Designing a minibinder against an outer membrane beta-barrel protein

The target is an outer membrane beta-barrel protein from Comamonadaceae, possibly one domain of a longer chain. The site spans its N-terminal helix and neighboring strands, and the binder is a 68-residue, two-helix miniprotein. All structures and binding effects here are computed, not measured.

Target sequence: MKTMKFKFLALAALTCLSTTVMAQNIKGYIGFGGGSAFSSIKNTSTGNTSDYSTSSSVFFGGARINENFAVEAEYLSTGDFKDTGVHLKASGYGLSGVFSKPVGNWTFSGKVGLTSISTKLSATPGYVLTVPADQTKAGISFGGMIDYSFTQHAALRVALSSYDYEAGAGALSGRMGTLNVAGVFSF

Starting binder: SKEMIKIIENQIDINKMALRQLKKEAKKEKPGDKRFNIEMRISALKLIIFMYELLLKEAEAEEAAANQ

Each trial alters the baseline, the best design so far. Substitutions are always in the binder, and the residues they touch are the target's.

Trial 1. The substitutions are aspartate 33 to asparagine and tyrosine 52 to arginine. Asp33 grazes Gln152 and His153, while Tyr52 lies against Leu11 and Leu14 and hydrogen-bonds to Thr15. With this pair, predicted affinity falls, and the baseline stays. No reliable pose emerges; a charge beside the target's leucines is a plausible cause.

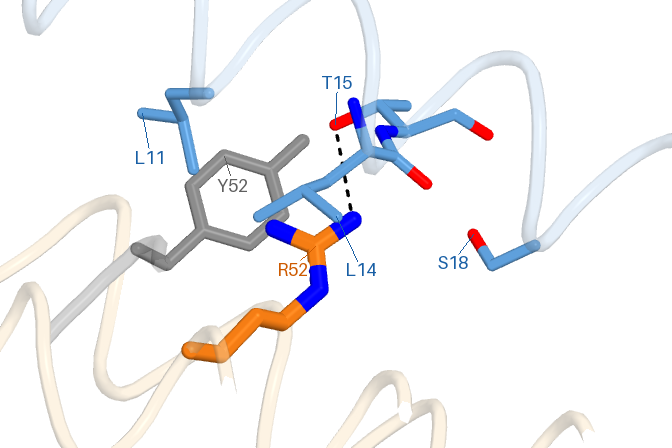
Tyrosine 52 to arginine near target Leu11, Leu14 and Thr15, with the old side chain gray, the new orange and the target blue. Dashes in these pictures mark polar contacts in a single prediction; the discussion ignores those that don't recur across predictions.

Trial 2. Isoleucine 8 to valine shortens a residue touching Leu11, and glutamate 62 to isoleucine replaces the salt-bridge partner of Lys7. The computed verdict is unfavorable, and both are dropped. The variant's placement is uncertain, so thinner packing cannot be distinguished from the change near the lysine.

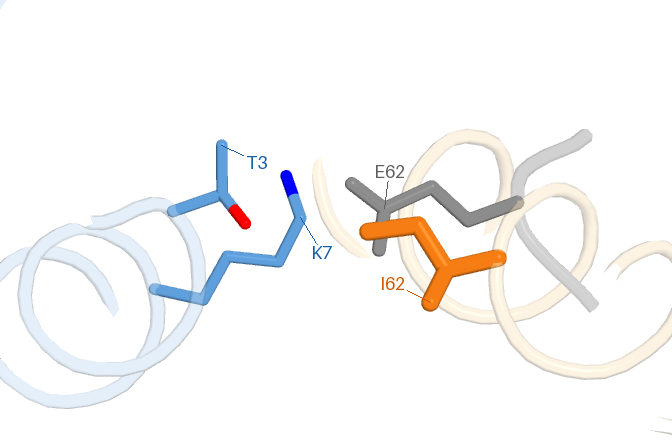
Glutamate 62 to isoleucine near target Thr3 and Lys7.

Trial 3. Serine 1 to tyrosine and isoleucine 7 to methionine accompany isoleucine 8 to valine. Ser1 brushes Met4, and both isoleucines rest on Leu11. The model reports impaired binding, leaving the baseline unchanged. Again there is no dependable pose. Binder Val8, shared with trial 2, is a suspect, perhaps too short to cover Leu11.

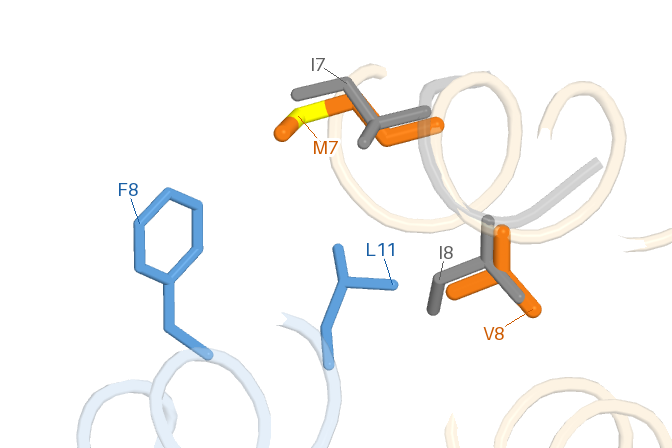
Isoleucine 7 to methionine and isoleucine 8 to valine near target Phe8 and Leu11.

Trial 4. Leucine 47 to phenylalanine alters a residue lying on Phe59 and Phe60 in the strands. The variant's predicted affinity rises above the baseline, which it replaces. Phe47 keeps those partners and reaches Gly61, Ala73 and Glu74, although binder Met51 loses Tyr75. Glycine and alanine leave room on a sheet's surface, and the broad ring probably fills it.

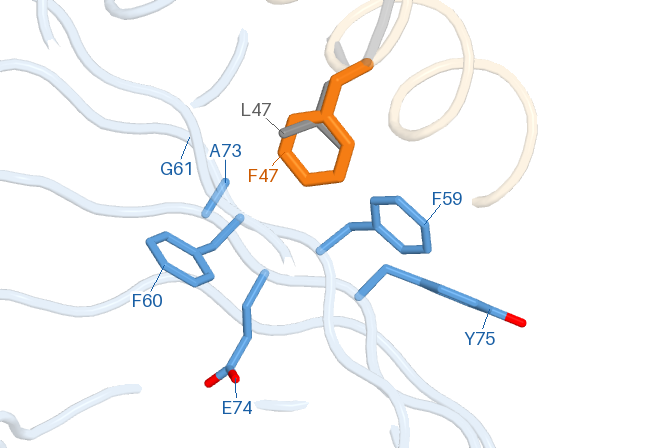
Leucine 47 to phenylalanine near target Phe59, Phe60, Gly61 and Ala73.

Trial 5. The substitutions are phenylalanine 36 to leucine, phenylalanine 47 to tryptophan, tyrosine 52 to alanine and glutamate 62 to histidine. The old residues respectively skim Ser186, cover the patch around Gly61, hold Leu11, Leu14 and Thr15, and pair with Lys7. Modeling suggests that the binder loses much affinity, so none is kept. No trustworthy pose remains. Tryptophan may crowd the sheet, while alanine may leave a gap against the target helix.

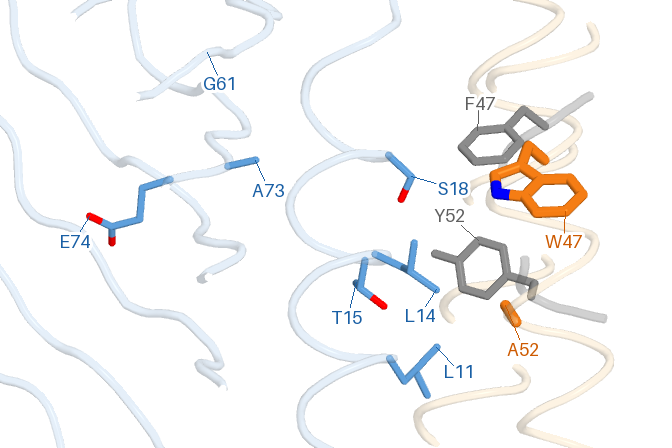
Phenylalanine 47 to tryptophan and tyrosine 52 to alanine near target Leu14, Thr15, Gly61 and Ala73.

Trial 6. Glutamine 11 to histidine joins asparagine 37 to alanine and glutamate 58 to alanine. Gln11 grazes Leu11 and Thr15, and Asn37 grazes Phe187. Glu58 forms a salt bridge with Lys7 and hydrogen bonds with Tyr93 and Ser116. This form is predicted to perform far worse than the baseline and is discarded. Its pose is unresolved, but losing the carboxylate that links the target's helix and strands is a likely contributor.

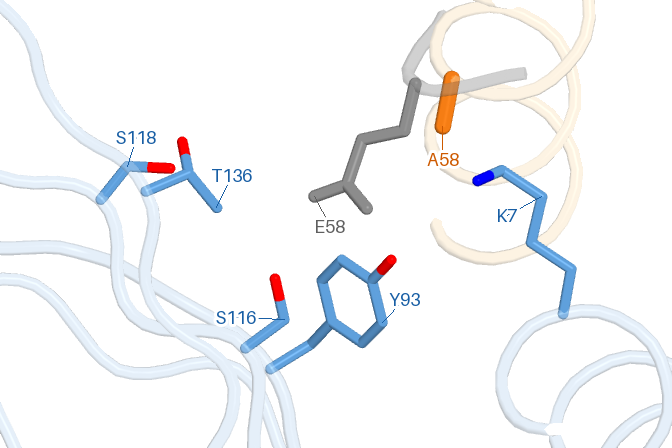
Glutamate 58 to alanine near target Lys7, Tyr93 and Ser116.

Trial 7. The substitutions are alanine 18 to isoleucine, serine 43 to leucine and isoleucine 48 to phenylalanine. Ala18 touches Met22, Ser43 just reaches Ile30, and Ile48 sits on Leu17, Ser18 and Val21. Through these changes, expected affinity rises, and all enter the baseline. Ile18 stays on Met22, Leu43 settles against Ile30, and Phe48 extends to Gly61. Together they probably bury more nonpolar surface, outweighing binder Asn15's lost hydrogen bond to Ser18.

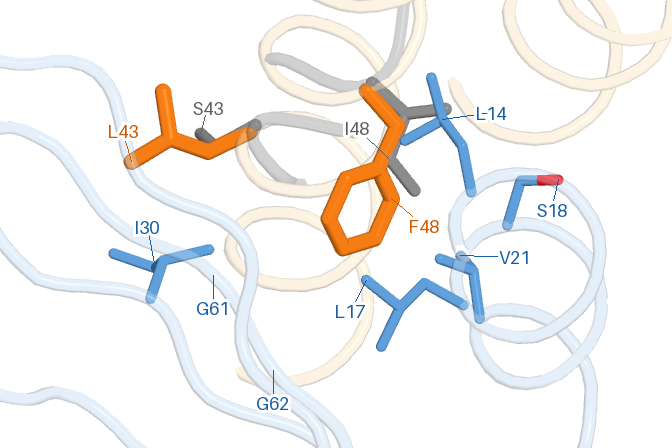
Isoleucine 48 to phenylalanine and serine 43 to leucine near target Leu17, Val21, Ile30 and Gly61.

Trial 8. Asparagine 37 to aspartate and alanine 44 to asparagine come with leucine 55 to phenylalanine and glutamate 58 to valine. Asn37 and Ala44 border Phe187, Leu55 nestles among Lys7, Ala10 and Leu11, and Glu58 bonds to Lys7, Tyr93 and Ser116. The predicted verdict is strongly unfavorable, and the baseline stands. The model cannot place the variant reliably. Polar groups beside Phe187, crowding at the helix and the missing carboxylate could each contribute.

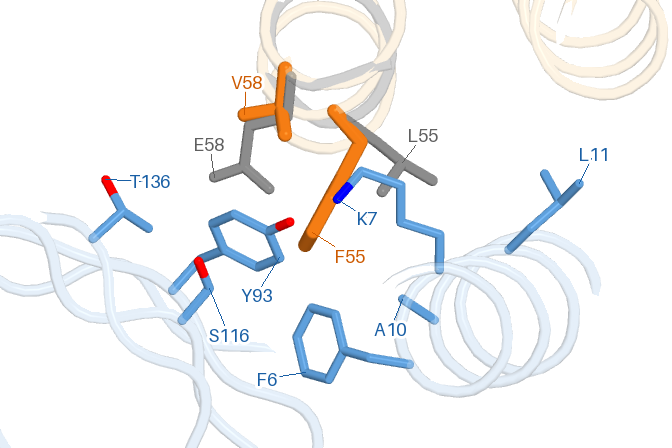
Leucine 55 to phenylalanine and glutamate 58 to valine, overlaid on the baseline's pose near target Lys7, Leu11 and Tyr93.

Trial 9. The substitutions are leucine 22 to phenylalanine, asparagine 37 to glycine and phenylalanine 50 to methionine. Leu22 touches Met22, Asn37 skims Phe187, and Phe50 rests on Tyr75. The model indicates impaired binding, so none is carried forward. Phe22 adds Gln24 and the others keep their partners, so contacts do not explain the loss. Glycine may loosen the binder's helix, or methionine may suit Tyr75 less than a ring does.

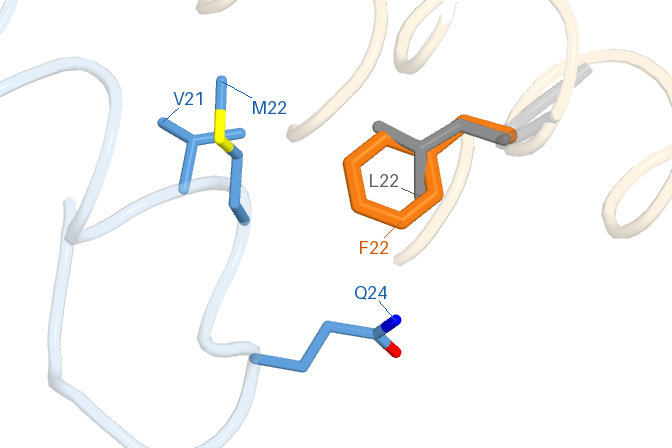
Leucine 22 to phenylalanine near target Val21, Met22 and Gln24.

Trial 10. Tyrosine 52 to histidine changes a residue that lies against Leu11 and Leu14 and now hydrogen-bonds to Leu14's backbone, Thr15 and Ser18. Computed affinity climbs above the baseline, and the substitution is kept. His52 retains only the Leu14 packing and a Thr15 hydrogen bond, while binder Gln11 gains Thr15 and binder Ala44 gains Ile30. A compact polar ring may let the helices seat better, offering a fit that arginine and alanine would lack.

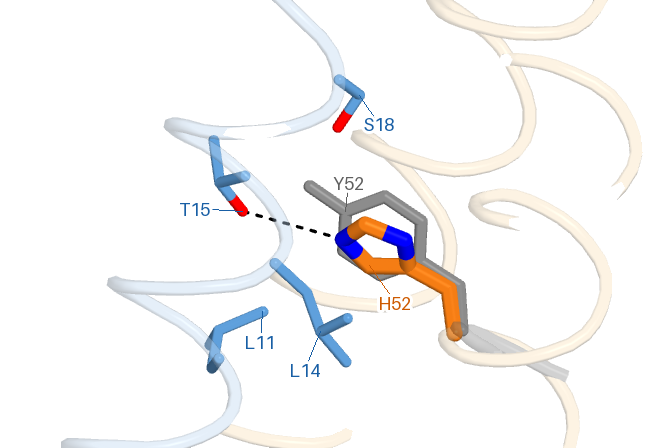
Tyrosine 52 to histidine near target Leu11, Leu14, Thr15 and Ser18.

Trial 11. Arginine 41 to methionine accompanies leucine 55 to aspartate. Arg41 hydrogen-bonds to the backbone of Val21 and Ala23 and leans on Phe187, while Leu55 meets Lys7, Ala10 and Leu11. Modeling suggests a large loss of affinity, and both are dropped. No firm pose is found. Methionine cannot supply arginine's hydrogen bonds, and aspartate would be costly to bury beside Leu11.

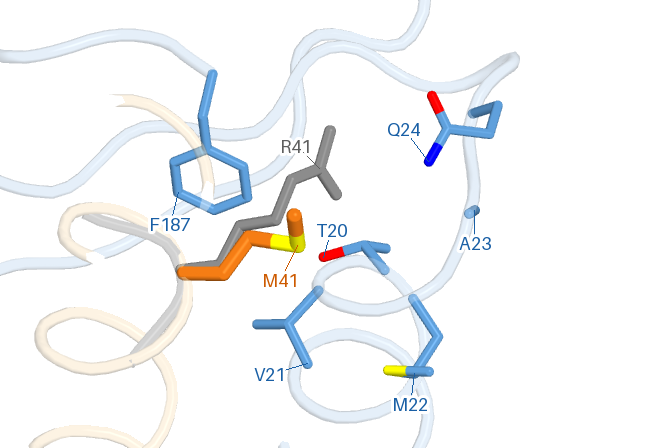
Arginine 41 to methionine, overlaid on the baseline's pose near target Val21, Ala23 and Phe187.

Trial 12. The substitutions are isoleucine 7 to methionine, leucine 45 to isoleucine, glutamate 53 to lysine and alanine 59 to valine. Ile7 touches Leu11, Leu45 touches Val21, Glu53 has no lasting partner, and Ala59 grazes Lys7. This form is predicted to outperform the baseline and succeeds it. Met7 keeps Leu11, Ile45 adds Ser18, Val59 packs against Lys7, and Lys53 remains free. Closer packing along the target helix may explain the gain, despite binder His52 losing its Thr15 bond.

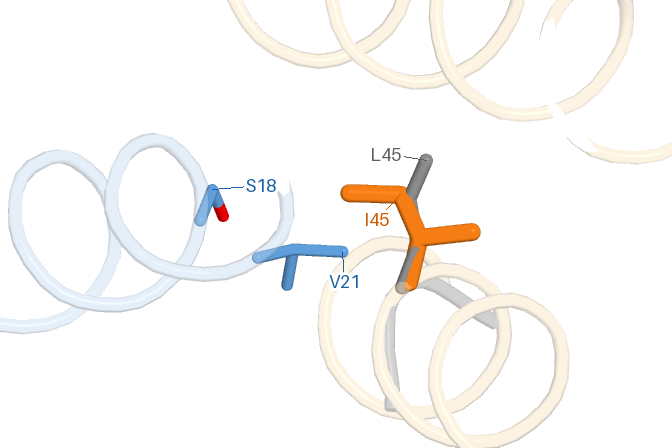
Leucine 45 to isoleucine near target Ser18 and Val21.

Trial 13. Leucine 43 to tryptophan and phenylalanine 47 to valine join methionine 51 to lysine and valine 59 to tyrosine. Leu43 touches Ile30 and Phe32, Phe47 covers the sheet around Gly61, Met51 spans Leu14, Glu74 and Tyr93, and Val59 meets Lys7. With these changes, predicted affinity falls steeply, and the baseline stays. The pose is uncertain, but shrinking the central ring and burying a charge beside it probably disrupt the interface core.

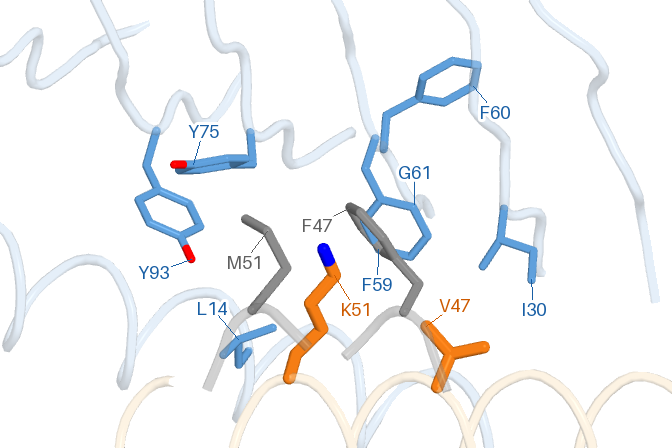
Phenylalanine 47 to valine and methionine 51 to lysine near target Leu14, Phe59, Gly61 and Tyr93.

Trial 14. Glutamate 62 to histidine is tried alone, at a residue salt-bridged to Lys7. The computed verdict is neutral, so glutamate stays. His62 touches Met4 instead, and binder His52 regains its Thr15 bond. This salt bridge appears dispensable, suggesting that its removal alone does not explain trials 2 and 5.

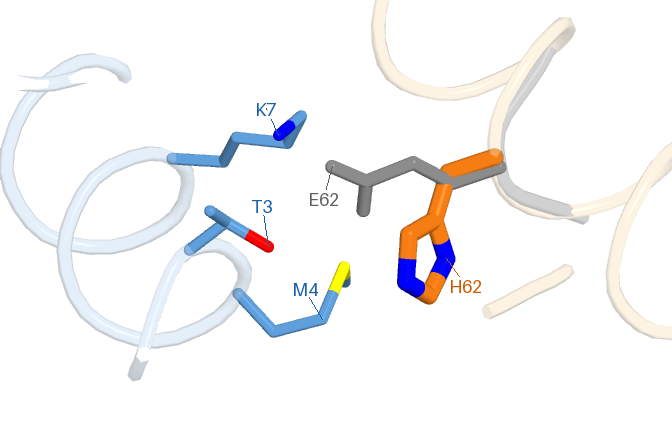
Glutamate 62 to histidine near target Thr3, Met4 and Lys7.

Trial 15. The substitutions are phenylalanine 50 to tyrosine and leucine 54 to valine. Both old residues touch Tyr75, and Leu54 also touches Tyr93. The model shows essentially unaltered binding, and neither is adopted. Both new residues keep those partners, and binder Met51 regains Tyr75. These conservative changes may each matter little, or may cancel.

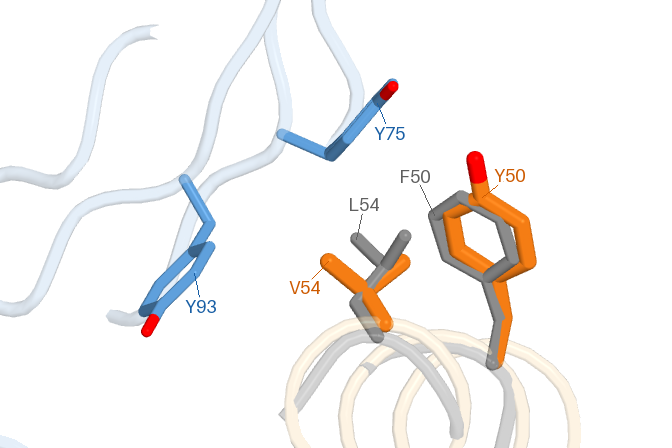
Leucine 54 to valine and phenylalanine 50 to tyrosine near target Tyr75 and Tyr93.

Trial 16. Asparagine 37 to valine and alanine 44 to methionine accompany glutamate 58 to isoleucine and valine 59 to isoleucine. Asn37 touches Phe187, Ala44 touches Ile30 and Phe187, Glu58 bonds to Lys7, Tyr93 and Ser116, and Val59 meets Lys7. Predicted affinity sinks far below the baseline, which is retained. Val37 shifts to His153, Ile58 keeps only Tyr93 packing, and Ile59 hardly reaches Lys7. Met44 adds Val21 and Gly28, but binder Arg41 and Phe48 lose their Val21 packing. Methionine may act as a wedge, compounding the lost polar bonds.

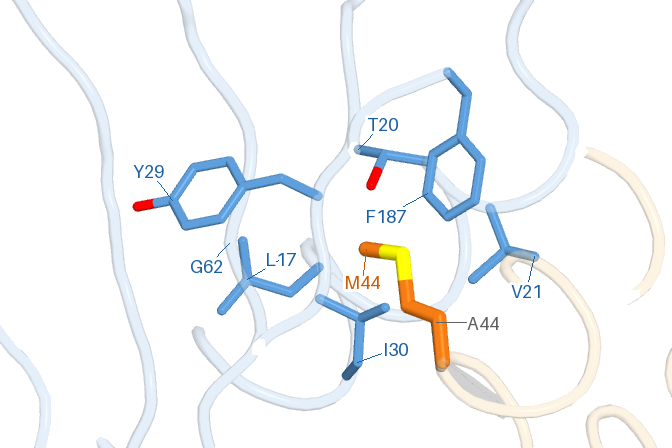
Alanine 44 to methionine near target Val21, Ile30 and Phe187.

Trial 17. Asparagine 10 to lysine is paired with leucine 54 to valine. Asn10 has no persistent partner, and Leu54 touches Tyr75 and Tyr93. Modeling suggests that the binder gains affinity, and both are kept. Lys10 stays free, Val54 keeps both tyrosines, and binder Met51 regains Tyr75. Trial 15 shows the same contacts without a gain, so they do not explain this result.

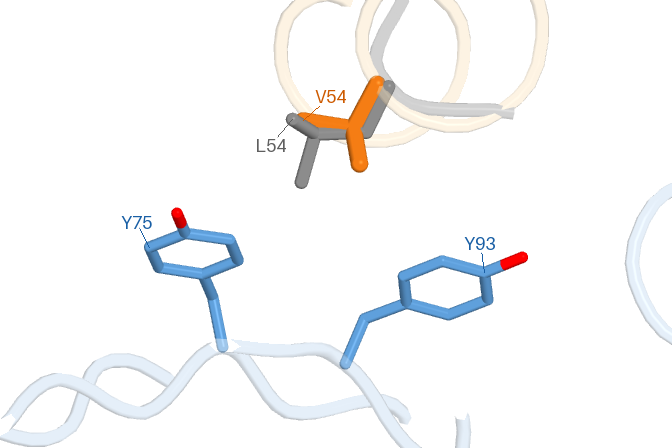
Leucine 54 to valine near target Tyr75 and Tyr93.

The best design combines trials 4, 7, 10, 12 and 17. It has a confidently modeled interface and is predicted to bind far better than the start.

Final binder: SKEMIKMIEKQIDINKMILRQLKKEAKKEKPGDKRFNIEMRILAIKFFIFMHKVLLKEVEAEEAAANQ

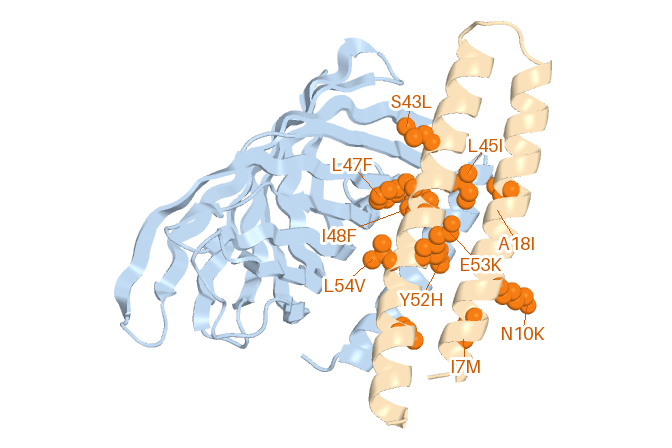
The final complex, with the target pale blue, the binder pale orange and side chains differing from the start as orange spheres.

The predictions favor a largely nonpolar second binder helix contacting both the target's helix and its strands. The clearest preferences, each tested alone, are phenylalanine at binder position 47, over the sheet near Gly61, and histidine at 52, beside Leu14. Grouped substitutions support Ile18, Leu43, Ile45, Phe48 and Val59 in the binder, and suggest retaining Ile8, Met51, Leu55 and a small residue at 44.

The favored polar anchors are binder Arg41, bonded to the backbone of target Val21 and Ala23, and binder Glu58, bonded to target Lys7, Tyr93 and Ser116. Neither is tested alone, and every Glu58 substitution coincides with one at binder Asn37. Binder position 62 tolerates histidine. The predictions discourage removing those anchors, adding charge at binder positions 51, 52 or 55, and putting valine or tryptophan at 47, although each warning rests on combined substitutions.